A phenylalanine on a helix near the target's C-terminus is the landmark of this site, with side chains from both helices of the starting binder gathered around its ring. The target is an HTH arsR-type domain-containing protein from Chroogloeocystis siderophila, and the binder is an 83-residue minibinder.

The target sequence is: MVPKISPAEVFKALGDEHRLKIIEYLASSQSCCEPSDGICACDIQDLVGLSQATVSHHMKILVQAGLVTSEKRGRLVYYSINPEGFAIALELARKYFDFALLPKPIQLEVKG

The starting binder is: SEERERLERMFESAEEAARSIEAKMREAIERIDELEEEEEEEDEELEEEIEELEELLEMMKIARRLAKIFIIYFAKQLARLNQ

Computed backbone of the complex, before any changes:
């Protein structure tokens, strides 16, 4: 089930340097043929140098935007790239850019 | 295989998205340059439009970076299937 997301939510989720670094890390780490899927929250803390509470906050934003999935394994939480959510986010961004580049009079007519 | 074809479509879609975003970034830059030439006279509406385009350009840079991350991700998944 794909969550409803707006372009504003996508760009808010990605408008933070730490969240972009986390996405890059997840994408590069999950491309290997290794037995373990997902990246533990503690590894993310080490990556960005932030507290557990701050990392949890960032990851919640990424999960709510549909870019990342989470799974609890015992006491630890693991995170993975969501490629379907990522594709949806890119399509929303492209449509937003097409609209935002229209001349102002045309934008007002489309909005109604 | 079906998995390979799905990954190939997603890879190609990410590449097209990156190219489309790059083209839109060029359009935004050109529009800013045009508005700055028109701004020879003080005009609050032009200054606001320039600021909006500059914010849009920053969002485009983020979206392009994401498209590139996704291109690498899918390329690695396809390489895994070739083993």
């Amino acid at each position: 089930m794909v969550p409803k997301i707006s372009p504003a939510e996508v760009f808010k989720a990605l408008g933070d340097e730490h969240r972009l670094k986390i996405i890059e890390y997840l994408a590069s780490s999950q491309s290997c043929c290794e037995p373990s899927d997902g990246i533990c929250a503690c590894d993310i803390q080490d990556l960005v140098g932030l507290s557990q509470a701050t990392v949890s906050h960032h990851m919640k934003i990424l999960v709510q935007a549909g870019l990342v999935t989470s799974e609890k394994r015992g006491r630890l939480v693991y995170y993975s790239i969501n490629p379907e959510g990522f594709a949806i986010a890119l399509e929303l961004a492209r449509k937003y850019f097409d609209f935002a580049l229209l001349p102002k009079p045309i934008q007002l007519e489309v909005k109604g | 295989s079906e998995e390979r074809e799905r990954l190939e479509r997603m890879f190609e879609s990410a590449e097209e998205a990156a190219r489309s975003i790059e083209a839109k970034m060029r359009e935004a830059i050109e529009r800013i340059d045009e508005l700055e030439e028109e701004e020879e006279e003080e005009d609050e509406e032009l200054e606001e439009e320039i600021e909006e385009l500059e914010e849009l350009l920053e969002m485009m840079k983020i979206a392009r970076r994401l498209a590139k991350i996704f291109i690498i991700y899918f390329a690695k998944q396809l390489a895994r299937l070739n083993q």

Every structure and every change in binding described here is computed from a model of the interface, and none is measured.

That phenylalanine is the target's F97. The binder's second helix lays L56, M59, M60 and A63 against it, continues past the target's L14, F86 and L90, and reaches A27, Q30 and P83. The first helix adds I21 on F97 and a salt bridge from K24 to the target's D98. Substitutions are always in the binder, and each design is compared with the parent, the best sequence so far, which at first is the starting binder.

M10->L leaves predicted affinity about where it was. The methionine, on the first helix, rests on the target's P83, while the shorter leucine finds no steady partner. The hydrogen bond from the binder's Q77 to the backbone of target Q30 also goes, so neither contact appears essential. The parent stays.

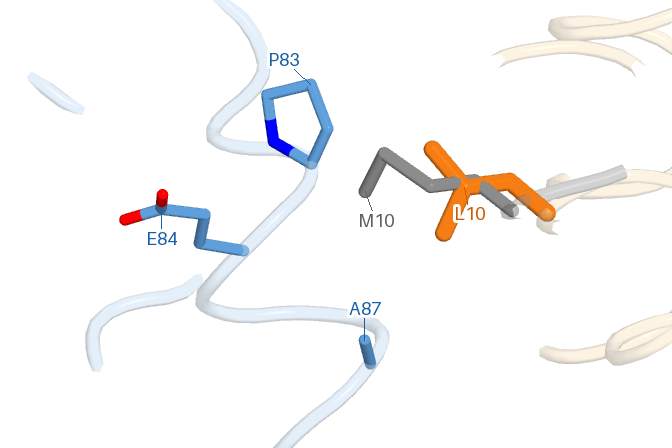
M10->L beside target P83, E84 and A87, with the old side chain gray, the new one orange and the target's residues blue. Each close-up shows one of several predicted models, with close polar atoms joined by dashes; some don't hold up in repeat predictions, and the text doesn't count them.

With Y73->D, computed binding goes down sharply. The tyrosine, late in the second helix, covers the target's A27, Q30 and I81, and aspartate keeps only I81. A small charged group is probably a poor replacement for a broad ring on this partly nonpolar surface.

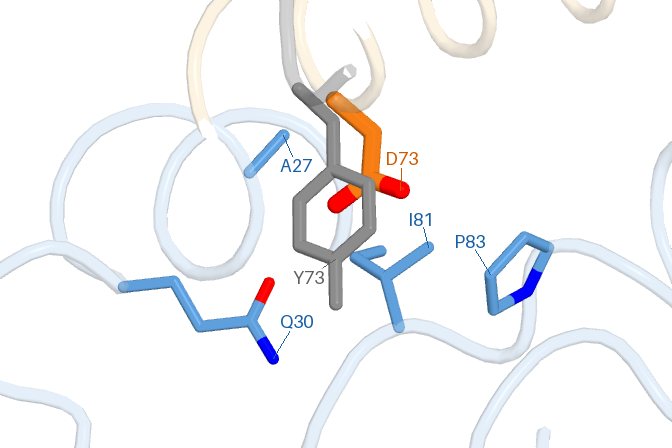
Y73->D with target A27, Q30, I81 and P83.

I21->H + L56->F + I69->V is expected to be a much weaker binder. In the parent, I21 touches the target's F97, L56 sits among Y96, F97, A100 and L101, and I69 lies on I23 and E24. The model cannot place the variant reliably, so there are no new contacts to read. Three packing residues change in polarity or shape together, and the blame cannot be divided.

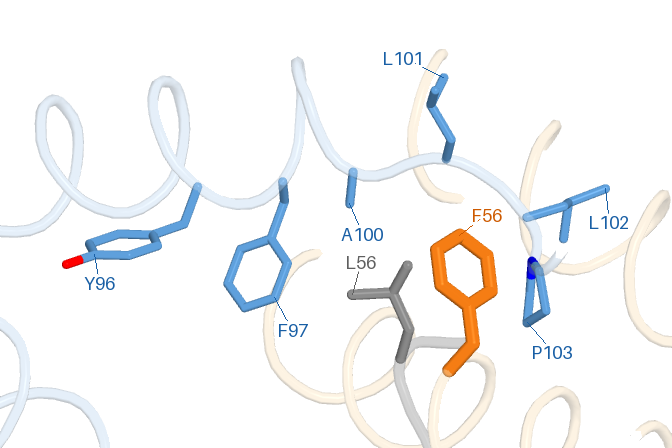
L56->F with target Y96, F97, A100 and L101.

For L56->A + F74->Y + R80->L, predicted affinity falls a long way. Alanine loses the leucine's hold on the target's hydrophobic patch around F97, Y74 only grazes P83 where phenylalanine packed, and position 80 has no steady contact either way. The binder shifts, losing among other things the salt bridge from its E52 to target K104. The missing leucine is the likeliest cause, though it is not tested alone.

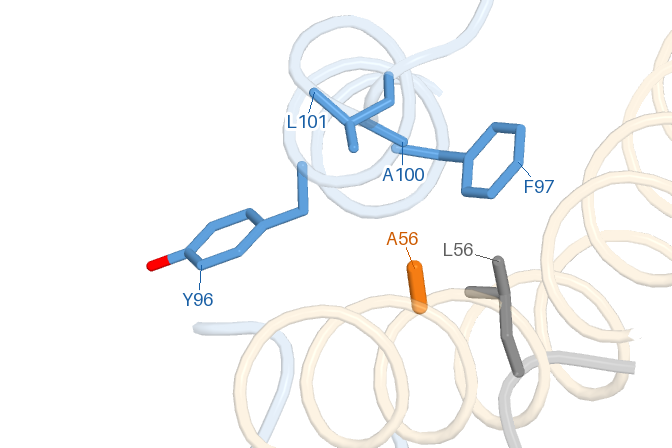
L56->A with target Y96, F97, A100 and L101.

L53->N is predicted to bind more weakly. The leucine only brushes the target's L101, and asparagine makes no steady contact. Nearby, the binder's E52 loses target K104 and its L56 loses Y96, which suggests that L53 helps seat this stretch of the second helix.

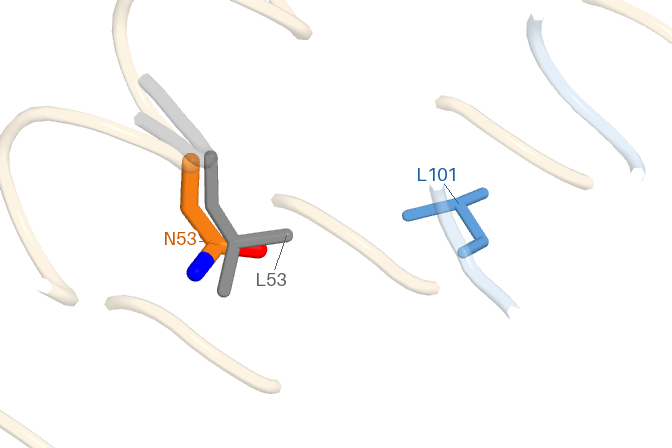
L53->N near target L101.

M60->E sends computed binding steeply down. The methionine lies across the target's F97 and L101, and with glutamate there the model finds no convincing arrangement of the complex. Burying a carboxylate against these nonpolar side chains would cost it its water and offer little in return.

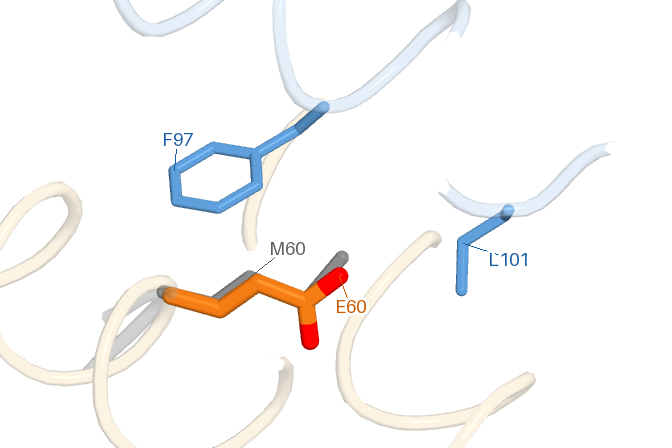
M60->E with target F97 and L101.

R6->N makes no real difference to predicted affinity. Neither side chain, near the start of the first helix, holds a steady contact with the target in this comparison. The parent is still the starting binder.

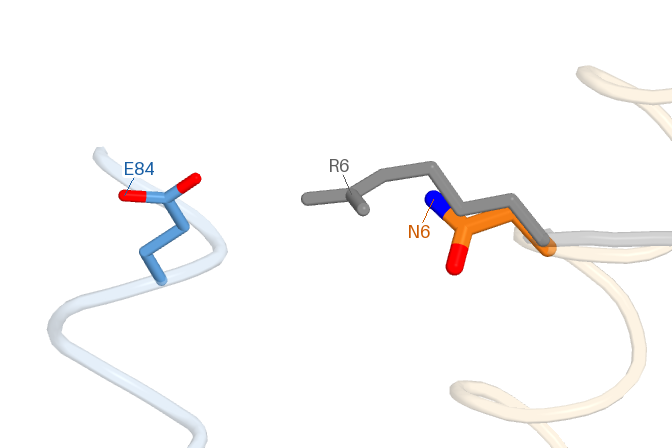
R6->N near target E84.

E52->Q + Y73->I + K76->Y is predicted to bind far more weakly. It removes the charge that pairs with the target's K104, takes the ring off A27, Q30 and I81, and replaces a lysine that just reaches S28. No dependable pose emerges. The result agrees with the earlier loss of Y73, but the other two substitutions may contribute.

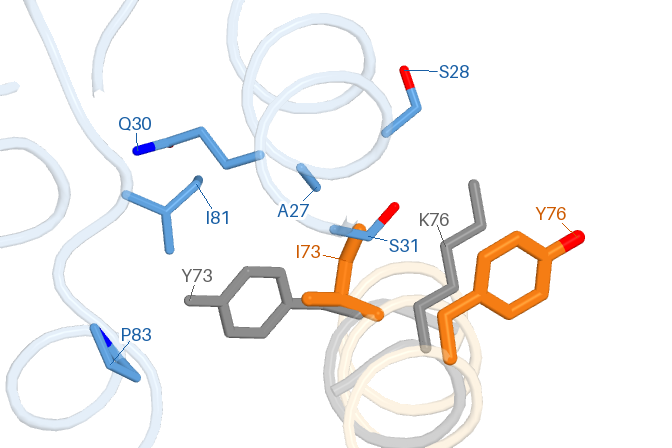
Y73->I and K76->Y, laid onto the parent's pose, with target A27, S28, Q30, S31, I81 and P83.

With S20->D, predicted affinity rises. Serine, on the first helix, hardly reaches the target's R94, whereas aspartate packs against it and forms a salt bridge. The binder's A17 now meets R94 too, and its K24 packs on F97 and D98. The new charge pair seems to settle the first helix against the target, and this design becomes the parent.

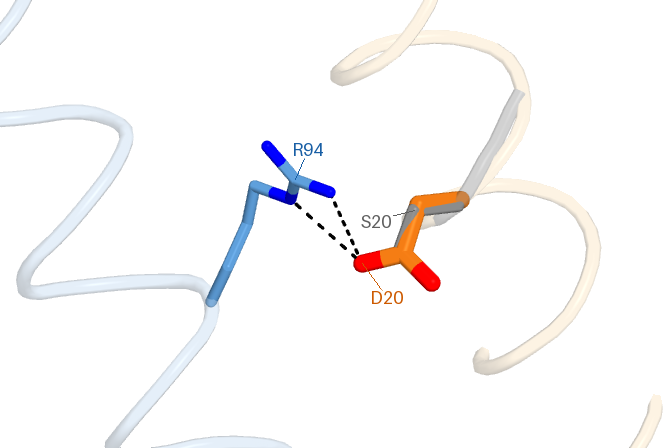
S20->D with target R94.

M59->L is expected to bind about as well as the new parent. Leucine keeps the target's F11 and F97 but gives up Y96. That contact seems dispensable, though the substitution gains nothing and is not kept.

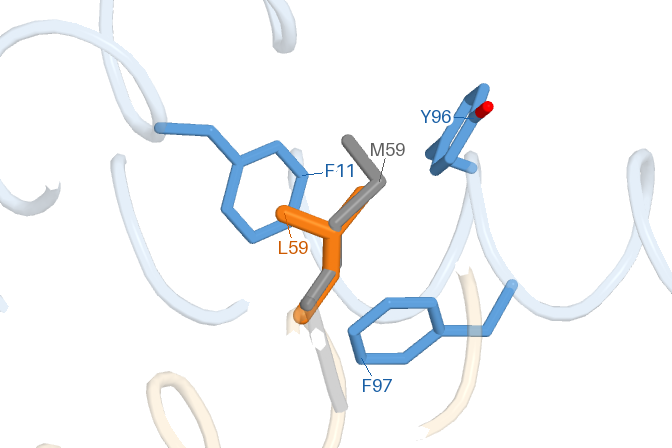
M59->L with target F11, Y96 and F97.

After D20->N, computed binding goes down. Asparagine is nearly the size of aspartate but uncharged, and it makes no steady contact with the target's R94. The binder's A17 and I21 lose that arginine as well. This is good evidence that the charge is what matters at position 20, so the aspartate stays.

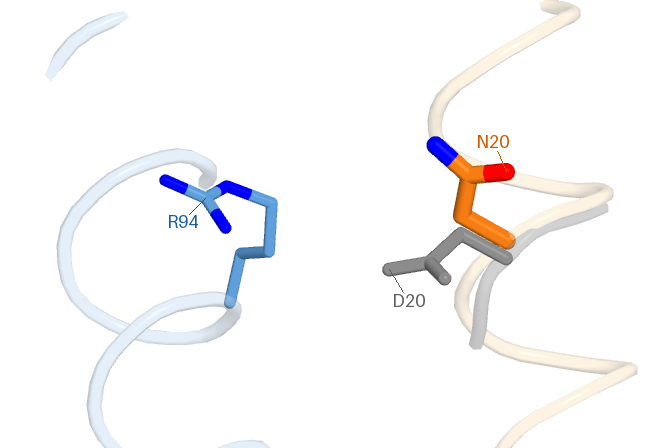
D20->N with target R94.

E16->W + M59->S + R80->L leaves computed binding essentially level. Tryptophan packs on the target's R94, which the glutamate scarcely touched, and serine still meets F11 and F97 but not Y96. Leucine drops the contacts that R80 makes in this parent with the target's Q30 backbone and S31. Gains and losses may cancel, but position 59 again looks tolerant. None of the three is carried forward.

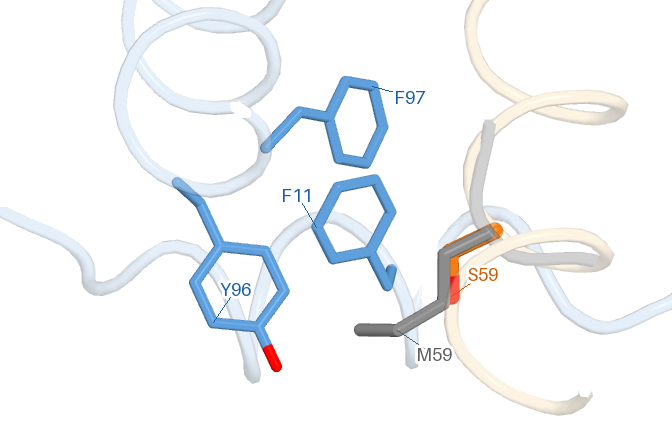
M59->S with target F11, Y96 and F97.

For K24->F + F70->N + Q77->E, predicted affinity falls heavily. F24 lies on the target's R94, F97, D98 and L101 but cannot make the lysine's salt bridge to D98. F70 spanned the target's P83, F86, A87 and L90, of which asparagine keeps only F86, and E77 loses a marginal contact with Q30. Both the lost charge pair and the lost aromatic packing are plausible causes.

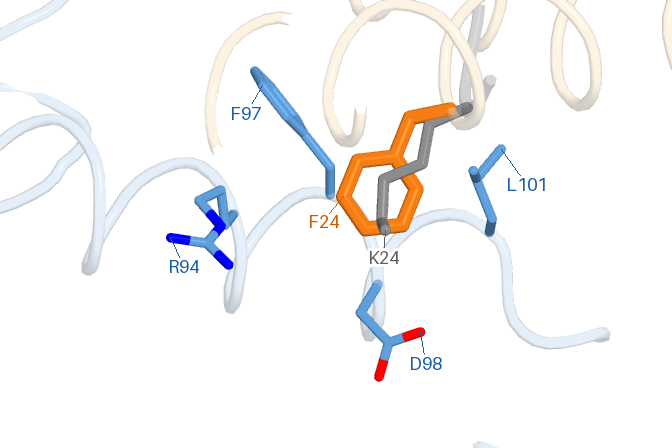
K24->F with target R94, F97, D98 and L101.

E27->I is predicted to bind much as the parent does. Isoleucine, on the first helix, packs on the target's L101, which glutamate only skims, while the binder's K24 slips off F97. The added hydrophobic contact brings no net benefit and is not kept.

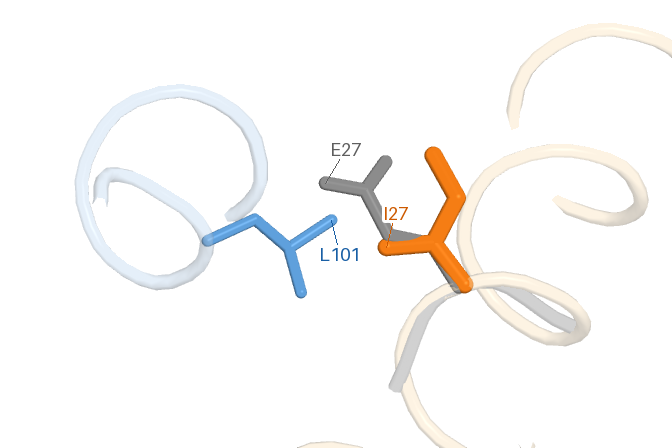
E27->I with target L101.

K24->F on its own is expected to be a weaker binder. The ring again touches the target's R94, F97, D98 and L101, but the salt bridge to D98 is gone, as is the one between binder E52 and target K104. Lysine probably suits this spot because its chain can lie on nonpolar residues while its tip meets the acid. The drop is smaller than in the triple design, implying that F70->N, Q77->E or both add harm there.

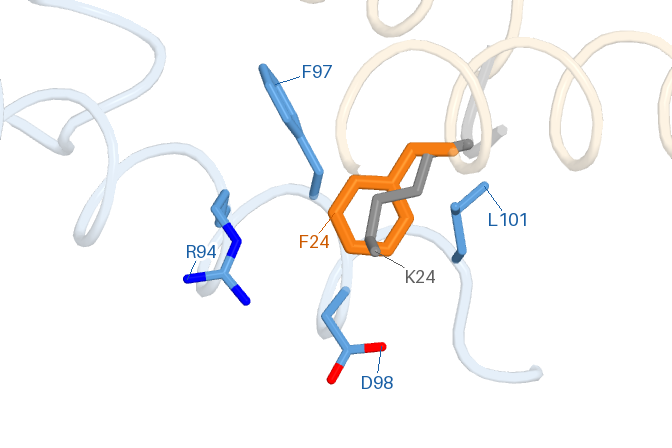
K24->F alone, with target R94, F97, D98 and L101.

A17->I + L53->I + M60->T brings a large fall in computed binding. I17 adds the target's L90 to its contact with R94, and I53 meets L102 in place of L101. Threonine at 60 keeps F97 but loses L101, and the binder's E52 again parts from target K104. Shortening M60 is a reasonable suspect, although all three move together.

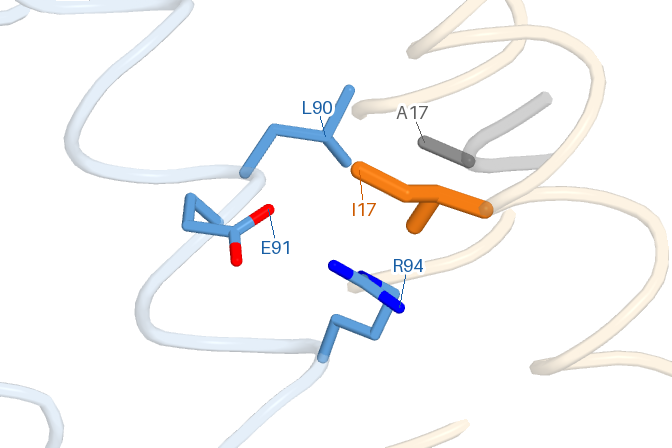
A17->I with target L90, E91 and R94.

With E41->A + A63->M + I72->T, predicted affinity rises. Positions 41 and 72 have no steady target contact before or after. At 63, in the middle of the second helix, alanine touches only the target's F97, while methionine reaches V10, F11, L14, L90 and A93 as well. The binder's F70 trades A87 and L90 for I81, and its Y73 gains packing and a backbone hydrogen bond with target C32. A flexible side chain filling a hydrophobic pocket is the natural explanation, though no design isolates it. All three substitutions pass into the new parent.

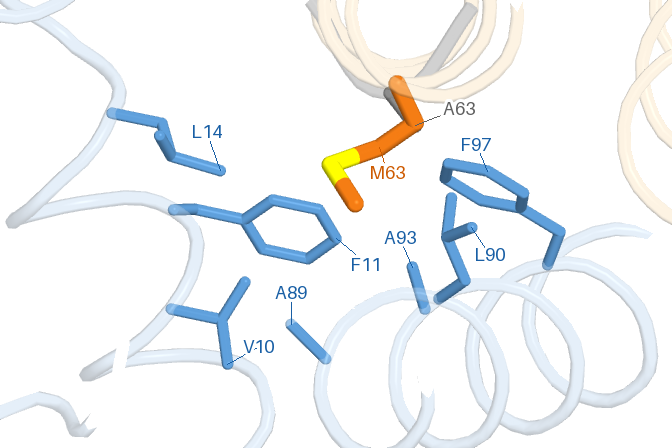
A63->M with target V10, F11, L14, A89, L90, A93 and F97.

E15->V + L46->V + N82->D has no appreciable effect on computed binding. None of these positions engages the target in either form. The binder's Y73 loses target C32 and its K76 loses a hydrogen bond to the S28 backbone, so these loop contacts may count for little. The parent is unchanged.

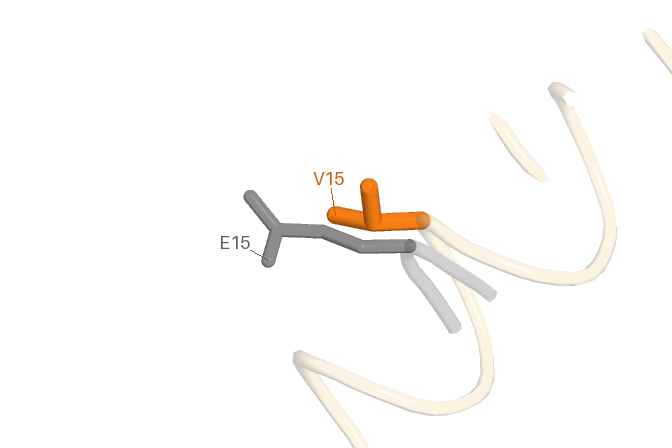
E15->V, with no target residue close enough to be drawn.

K24->V + M59->L + M60->A is predicted to bind much more weakly. Valine touches the target's F97 and L101 but forfeits the D98 salt bridge, and alanine at 60 keeps F97 while losing L101. L59 retains F11, Y96 and F97, and since that substitution was neutral in an earlier parent, positions 24 and 60 are the likelier sources of the loss.

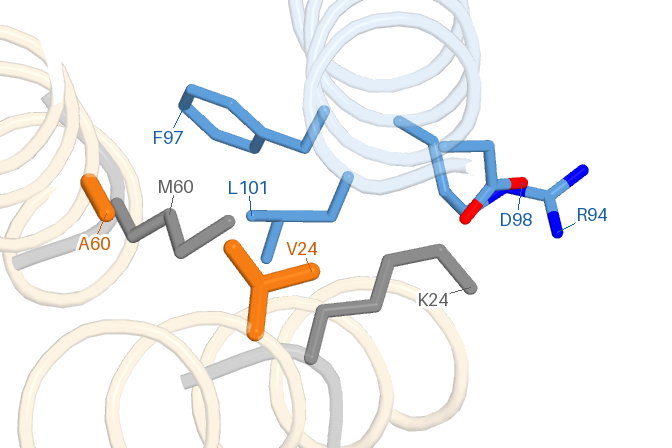
K24->V and M60->A with target R94, F97, D98 and L101.

The best design overall is therefore the starting binder with S20->D + E41->A + A63->M + I72->T. Its interface is modelled with confidence, and it is expected to be a much stronger binder than the start.

Its sequence is: SEERERLERMFESAEEAARDIEAKMREAIERIDELEEEEEAEDEELEEEIEELEELLEMMKIMRRLAKIFITYFAKQLARLNQ

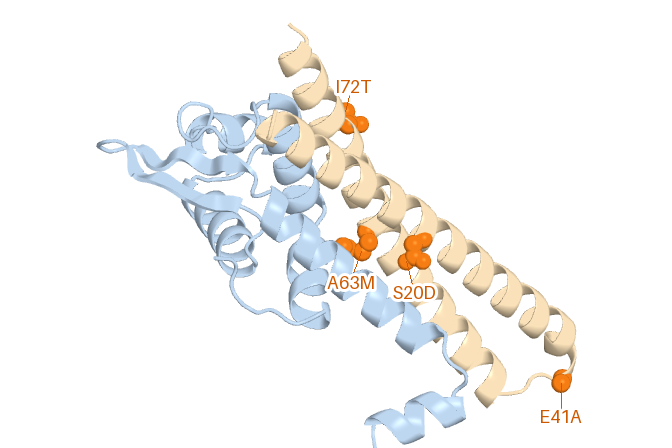
The whole final complex, with the target pale blue, the binder pale orange and the side chains that differ from the start as orange spheres.

The predictions favor a binder that covers the target's hydrophobic surface with its second helix and pairs charges along the edge with its first. Around target F97 and L101, they favor leucine at binder position 56 and methionine at 60, since every design that replaces either fares much worse, though only M60->E is tested alone. At 63, a long nonpolar side chain reaching target V10, F11, L14, L90 and A93 appears preferable to alanine. Further along, the model favors tyrosine at 73, by target A27 and P83, and probably an aromatic ring at 70, on I81, P83 and F86.

At the edge, the favored residues are an aspartate at binder position 20 for target R94 and a lysine at 24 for D98. The salt bridge from binder E52 to target K104 is missing from several designs predicted to be weaker, so it looks worth preserving, along with the neighboring L53. Binder positions 6, 10, 27 and 59 appear more forgiving. What the predictions discourage is putting acids in place of packing residues, shrinking the side chains at 56 and 60, and giving up a salt bridge for a neutral side chain, even one that touches more of the target.